# Fitting a helical minibinder to phosphoribosyl-AMP cyclohydrolase

The surface to be covered is a patch of strands and loops on phosphoribosyl-AMP cyclohydrolase from *Burkholderia lata*, where hydrophobic side chains lie among charged ones and glycines.

Target sequence: MNTETNALPAWLDKVRWDDNGLVPVIAQEASTNDVLMFAWMNREALAKTIETQRAVYYSRSRKRLWFKGEESGHVQHVHEVRLDCDEDVVLLKVEQVSGIACHTGRHSCFFQKFEGTVDNGDWVAVEPVLKDPEHIYK

Starting binder, 94 residues: SPEEEDEEDALEIAYLAEQKLRSKGFSKKEAKFHAKNIREMMRSLARVLRRNGKSRKETRAALAELAEKNATEIIAYKARIDLEEKYFGIPHHQ

Folding the sequences together gives this model.
């Protein structure tokens, strides 16, 4: 019986995948509720995330699975996987190893704050580089 | 000029943040790294605040607040890493 190659788990069909077979994903730190990053998953990435209990994303630029932190050791251990009310966004509740989710060496990828008015405002970095990104693998 | 005033204020605030980090056990190299990054963020913030009509006094207050929040987070991060290595055996390699 050769059903395993054609029969991904039925629960994957609950997700409303976009035209490219992807779903947006928010990663949130379980202990603080801080939003860490935004990324994408395809079906394989979501299934692998559940299987391993570690965050696996889909890299749109590289067109392949992205095992978050595999090279740096800064993995995201998944505590919960949630689906939003319209079933088109996934929320991960994670423990971020090292506390650094961003390749810039910051805790969160959302470190730029809008400051000022519509006509005179700009984006300003307001969170620290906790670890020198040139030394992330050391 | 406003740019010169704000740069003077940013340098002073960054120096105080550097000394605070040193007092919390950061090495000279670590403290300078953080102080440089905080100064760069303050420079960007000052430019926007001035463009939006903020005074030197208002701008300096915002720079000091930014630096204090950053230093607090940097200190908390070090404590978290030290705790994780000591009690949970989690290597951080930094």
């Amino acid at each position: 019986m050769n059903t395993e190659t054609n029969a991904l788990p039925a629960w994957l069909d609950k997700v409303r995948w976009d035209d490219n077979g992807l779903v947006p994903v928010i990663a949130q730190e379980a202990s603080t509720n801080d939003v860490l990053m935004f990324a994408w998953m395809n079906r394989e990435a979501l299934a692998k995330t559940i299987e391993t209990q570690r965050a696996v994303y889909y890299s749109r630029s590289r067109k392949r699975l992205w095992f978050k932190g595999e090279e740096s050791g800064h993995v995201q251990h998944v505590h919960e996987v949630r689906l939003d009310c319209d079933e088109d966004v996934v929320l991960l509740k994670v423990e971020q190893v090292s506390g650094i989710a961003c390749h810039t060496g910051r805790h969160s990828c959302f470190f730029q704050k809008f400051e000022g008015t519509v006509d005179n405002g700009d984006w300003v970095a307001v969170e620290p580089v906790l670890k020198d990104p040139e030394h992330i693998y050391k | 000029s406003p740019e010169e005033e704000d740069e003077e204020d940013a340098l002073e605030i960054a120096y105080l943040a550097e000394q605070k980090l040193r007092s919390k056990g950061f090495s000279k190299k670590e403290a300078k790294f953080h102080a440089k990054n905080i100064r760069e963020m303050m420079r960007s913030l000052a430019r926007v605040l001035r463009r939006n009509g903020k005074s030197r006094k208002e701008t300096r207050a915002a720079l000091a607040e930014l630096a204090e929040k950053n230093a607090t987070e940097i200190i908390a991060y070090k404590a978290r890493i030290d705790l994780e290595e000591k009690y949970f055996g989690i290597p951080h390699h930094q």

All structures here are predicted, and every outcome is computed from the modelled interface rather than measured.

The binder lays its second and third helices across the target, mostly between target residues E115 and D132. Each round edits the best design so far, which we call the parent.

## Along the two helices

What happens with R80N in helix 3 and H92E in the binder's tail? Predicted binding stays about the same. Position 80 loses its salt bridge to target E29, while E92 forms one with target K131, so the changes may cancel. The starting design remains the parent.

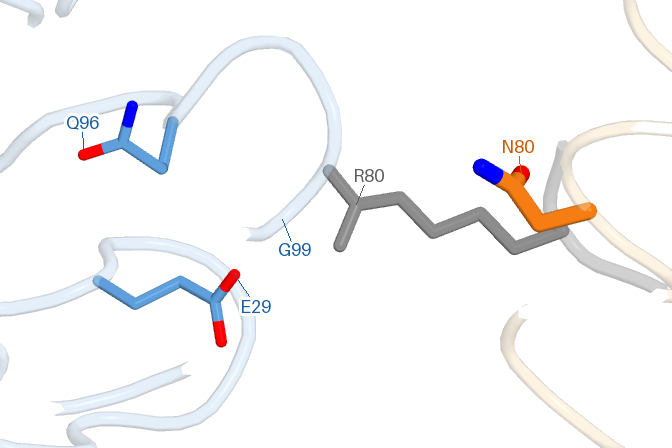
R80N, with the old side chain in gray, the new one in orange and target E29, Q96 and G99 in blue. In every panel, a dashed line is a polar contact in that particular model; the description keeps to bonds found in a majority of the models.

What about H34Y and M41Q, both in helix 2? The pair comes out slightly ahead in the prediction and is carried forward. Y34 keeps histidine's contact with target L130 and adds a hydrogen bond to its backbone. Q41 touches only target A125, whereas methionine also reaches V126 and E127. The new bond may outweigh the lost packing, though neither edit is tested alone.

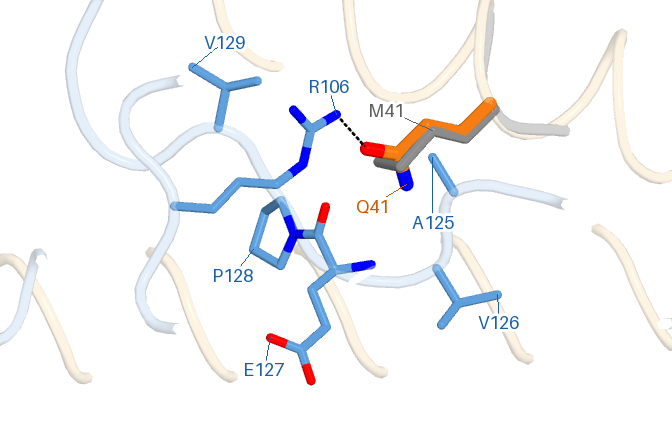
M41Q beside target R106 and the stretch from A125 to V129.

How does F33D fare, in the same helix? It is predicted to bind more weakly and is dropped. Phenylalanine rests against target V129 and D132, while aspartate finds no lasting partner. Losing the ring probably uncovers the valine, and a negative charge near D132 may add to the cost.

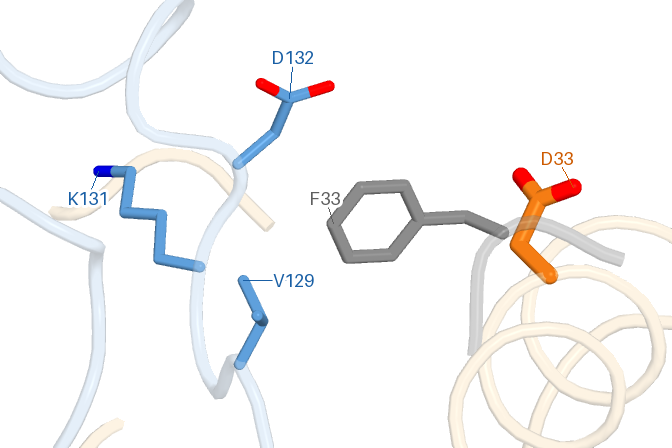
F33D with target V129, K131 and D132.

Do N37W and R51H, also in helix 2, shift the balance? The prediction is about level, and the parent stays. W37 covers target V129, which asparagine only grazes. H51 hydrogen-bonds to target N120 but lacks arginine's bonds to the backbone of N120 and G121. These changes may be small or may offset each other.

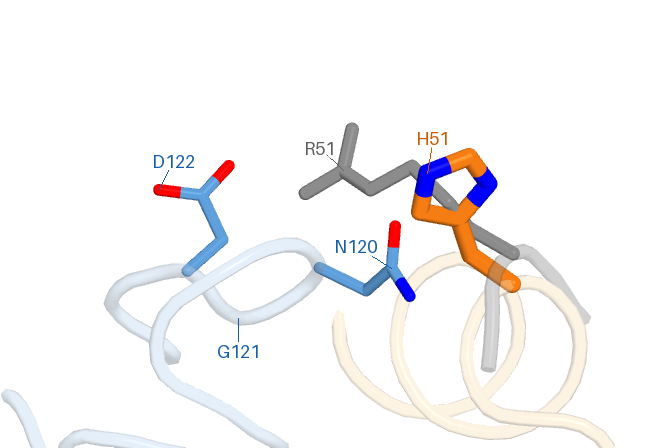
R51H with target N120, G121 and D122.

What should we expect from N70Q and E73R in helix 3? The design comes out behind in the prediction and is set aside. Q70 gains a hydrogen bond to the backbone of target V126, and R73 turns a like-charge encounter with target E127 into a salt bridge. Binder R80 loses touch with target G99, but these mostly attractive changes do not explain the result.

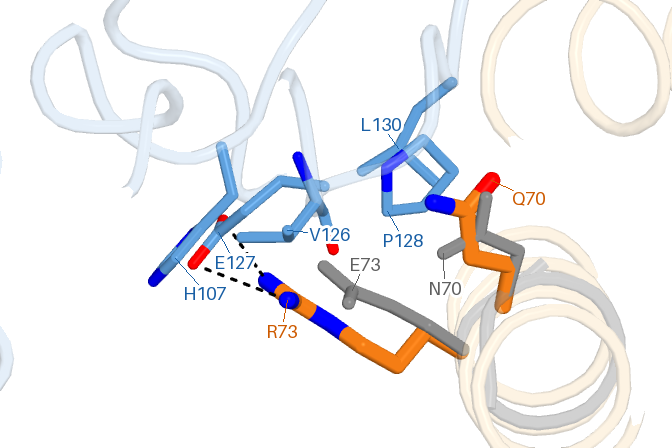
N70Q and E73R near target V126, E127 and P128.

And R51V by itself? Expected binding hardly moves, so the parent is kept. Valine still leans on target N120, although its side chain cannot hydrogen-bond to the backbone there or at G121. This suggests that arginine's bonds contribute little overall, perhaps because water can replace them.

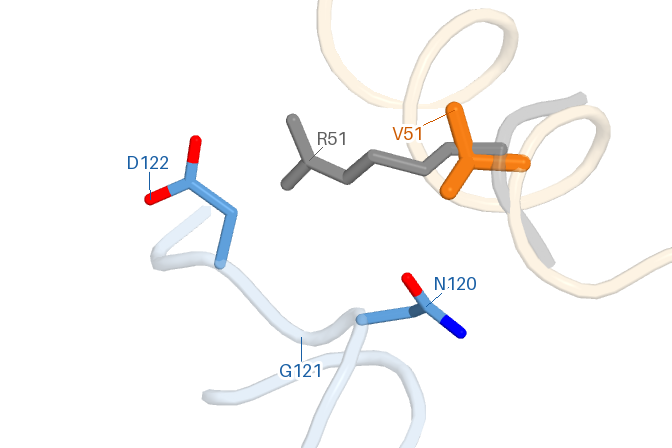
R51V beside target N120, G121 and D122.

## Toward the ends of helix 3

What do K57A and F88L do, at opposite ends of helix 3? Together they are predicted to bind more tightly, giving a new parent. Neither position holds a persistent contact with the target before or after, so the contacts offer no explanation. Alanine and leucine both suit helices, which makes an effect on the binder's own fold conceivable.

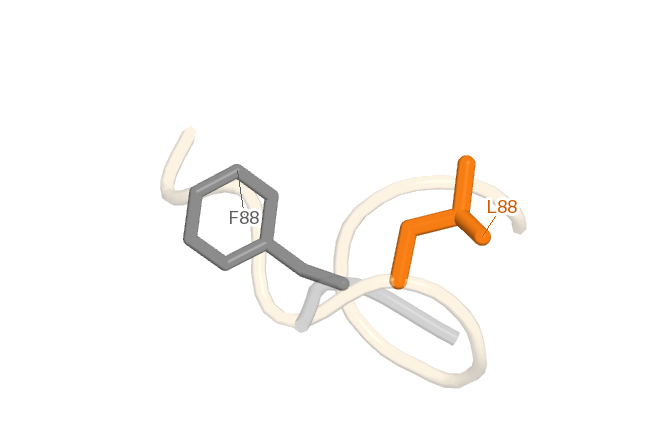
F88L, with no target residue near enough to be drawn.

Where does I81N, in the same helix, leave us? It is expected to be a weaker binder, and isoleucine stays. Both side chains merely brush target S98, but nearby binder residues R80 and E84 lose their contacts with target G99 and V97, respectively. Isoleucine may help seat this part of the helix in a way that polar asparagine cannot.

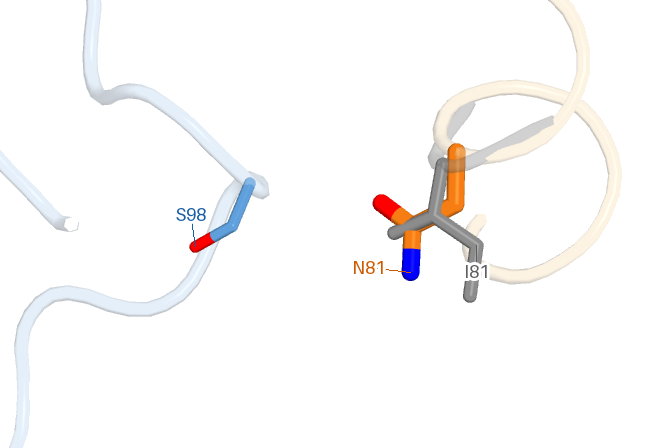
I81N beside target S98.

## Helix 2 and the tail

Suppose we make F33W? The design is predicted to bind more tightly and becomes the parent. Tryptophan meets the same target residues as phenylalanine, V129 and D132. Its broader ring plausibly covers them more fully, a reading that also fits the setback with aspartate.

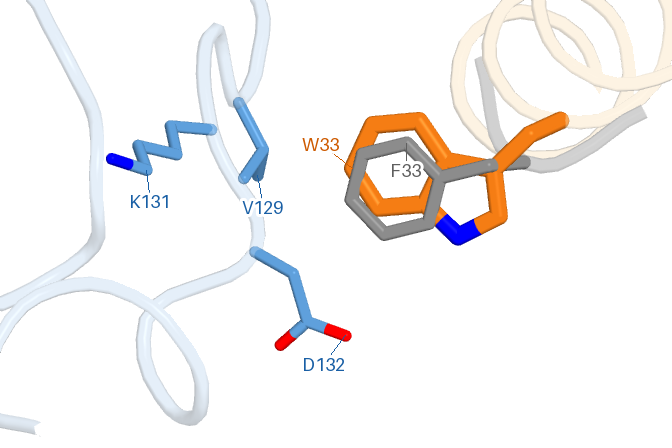
F33W with target V129, K131 and D132.

What follows from W33F together with V48Y, farther along helix 2? This comes out far behind in the prediction and is discarded. The parent's V48 nestles against target E115 and V124, but the edited binder cannot be placed reliably, so its contacts are unknown. Phenylalanine undoes the previous gain, and tyrosine may be too bulky for the valine's place.

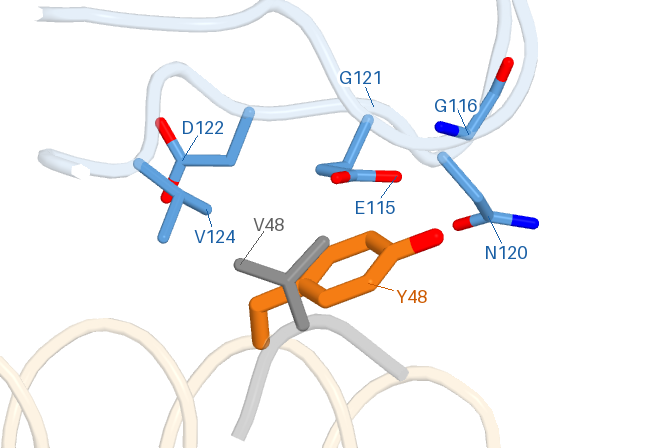
V48Y among target E115, D122, V124 and their neighbours.

Does Q94N, at the binder's last residue, matter? Predicted binding is essentially unchanged, and the edit is not kept. Glutamine has no settled partner and asparagine only skims target K131, as one might expect of a mobile chain end.

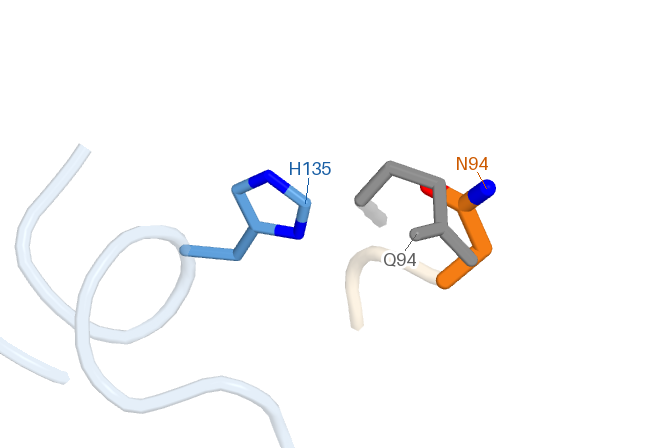
Q94N with target H135.

## Around the target's T117–G121 loop

How does the design respond to N52T in helix 2 and Y77T in helix 3? It is expected to be a far weaker binder, so the parent stands. N52 hydrogen-bonds to target T117 and to the backbone of T117 and N120, whereas T52 only touches G116. T77 still meets target I100 and L130, though with a much smaller side chain. The lost bonds are a likely cause, but the missing ring may matter too.

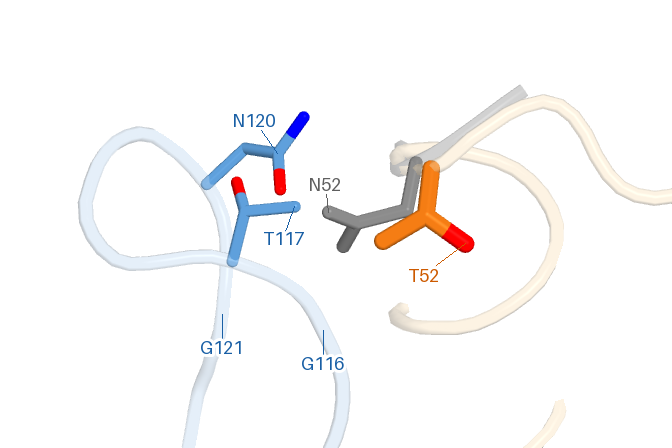
N52T with target G116, T117, N120 and G121.

What if N52Y is paired with L66F in helix 3? The pair is predicted to bind more weakly and is dropped. Y52 hydrogen-bonds to target E115 in place of asparagine's bonds to the loop, and binder R51 loses its backbone bonds there too. F66, like leucine, lies against target V126. Asparagine's compact amide, both donor and acceptor, seems to suit this loop, although L66F could share the blame.

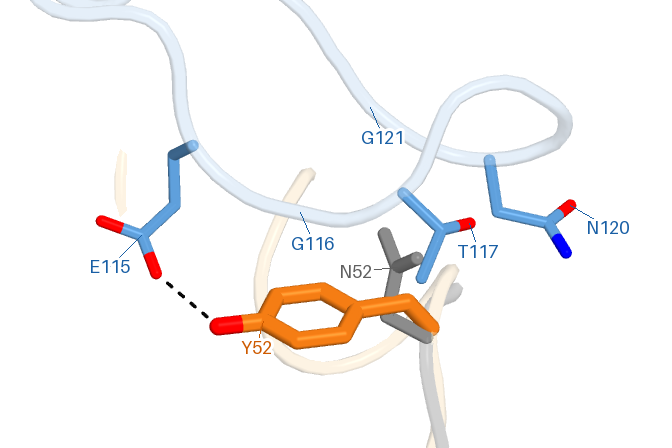
N52Y beside target E115, G116, T117, N120 and G121.

What does S44Y bring to helix 2? It finishes roughly even with the parent in the prediction, and serine stays. Tyrosine hydrogen-bonds to target D122 and lies across D122 and V124, where serine scarcely reaches V124. The added contact may only repay the cost of taking these groups out of water.

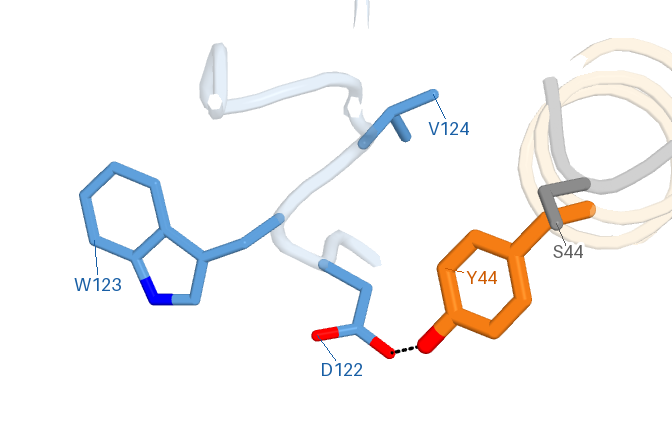
S44Y with target D122, W123 and V124.

## Across the target's E115–D132 stretch

How do W33F and N70Q behave together? They come out far behind in the prediction, and neither is kept. F33 touches target D132 but here loses V129. Q70 again bonds to the backbone of target V126 and also reaches E127. The smaller ring probably explains part of the loss, and glutamine, present in an earlier losing pair, may add to it.

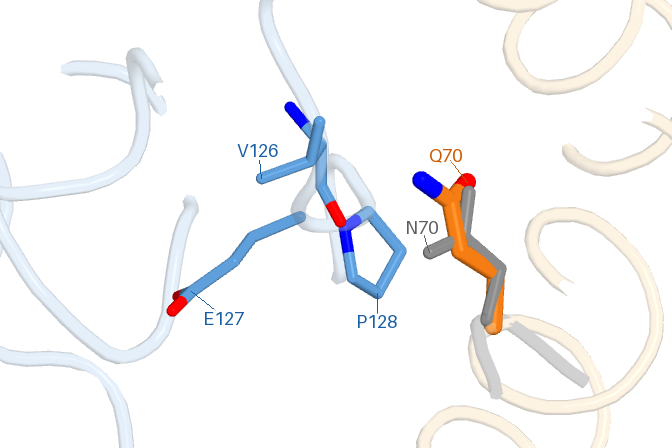
N70Q with target V126, E127 and P128.

What of N52T combined with I81D? The design is predicted to bind far more weakly and is rejected. Threonine again lacks asparagine's hydrogen bonds to the target loop. D81 has no stable partner, and neighbouring R80 loses its salt bridge to target E29 and its bond to the backbone of target Q96. Both edits echo earlier setbacks, so either could contribute.

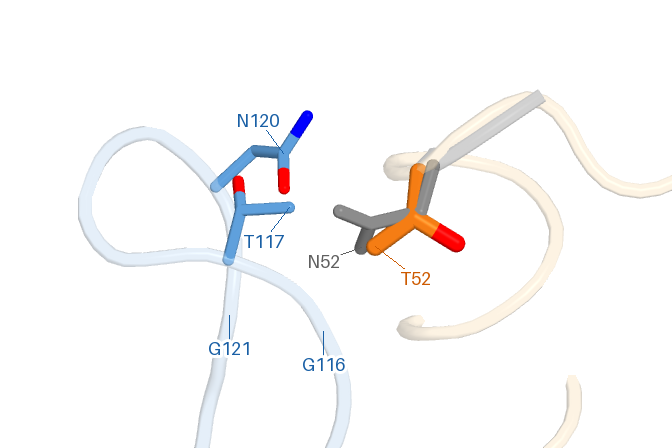
N52T facing target G116, T117, N120 and G121.

Which way do N70L and L88F, both in helix 3, move things? The result is expected to be a weaker binder, leaving the parent in place. L70 keeps the contact with target P128 and adds E127, perhaps an awkward neighbour for a nonpolar side chain. F88 remains off the interface but reverses half of an earlier favorable pair. The contacts cannot tell us which edit is responsible.

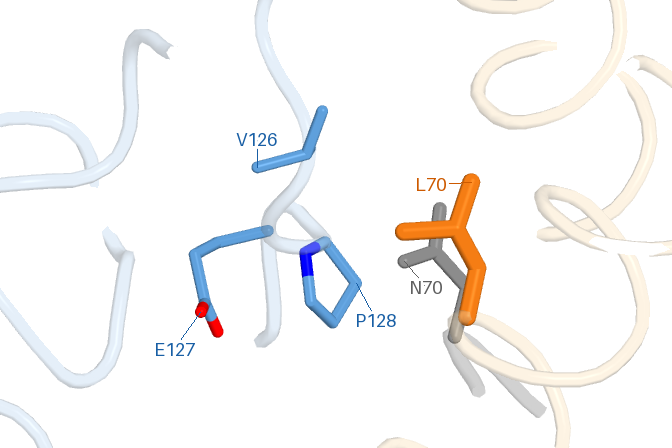
N70L beside target V126, E127 and P128.

And W33Y with V48L in helix 2? The prediction puts this far behind, and it is not carried forward. Y33 only grazes target V129, K131 and D132. L48 trades target E115 for D122, while binder L45 loses target V124. Reduced coverage at one site and crowding at the other are both plausible.

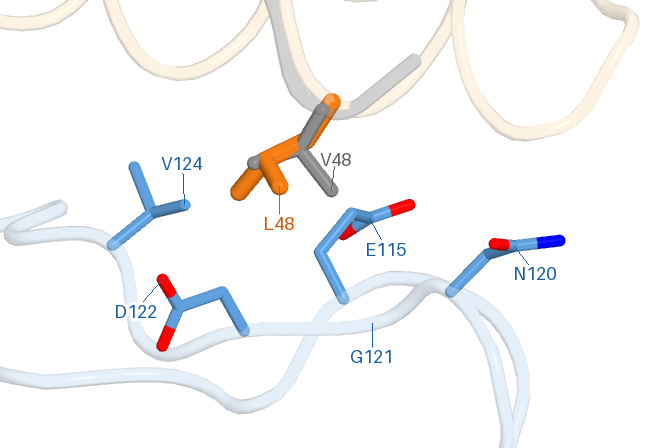
V48L with target E115, D122, V124 and their neighbours.

## The whole interface

The best design carries H34Y, M41Q, K57A, F88L and F33W. It is predicted to bind far more tightly than the start, with a confidently modelled interface.

Final sequence: SPEEEDEEDALEIAYLAEQKLRSKGFSKKEAKWYAKNIREQMRSLARVLRRNGKSRAETRAALAELAEKNATEIIAYKARIDLEEKYLGIPHHQ

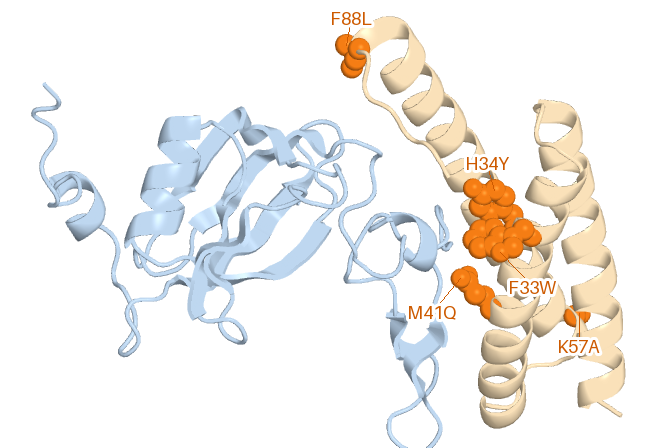
The final complex, with the target in pale blue, the binder in pale orange and side chains that differ from the start as orange spheres.

So what does this target want? The predictions favor a broad aromatic ring at binder position 33, over target V129 and D132, with tryptophan the best of those tried. On the evidence of paired edits, they also favor asparagine at 52 to hydrogen-bond with the target's T117–N120 stretch, compact valine at 48 against target E115 and V124, and, more tentatively, tyrosine at 34 bonded to the backbone of target L130.

Binder L45, L49, L66, I74 and Y77 supply the surrounding hydrophobic contact, while R80 and E84 engage target Q96–G99, though none is tested alone. The predictions favor keeping isoleucine at 81 and, less certainly, asparagine at 70.

They disfavor small or acidic replacements for the ring at 33, polar residues at 81, and the tested combinations that enlarge 48 or replace N52. An extra hydrogen bond or salt bridge does not by itself ensure tighter predicted binding.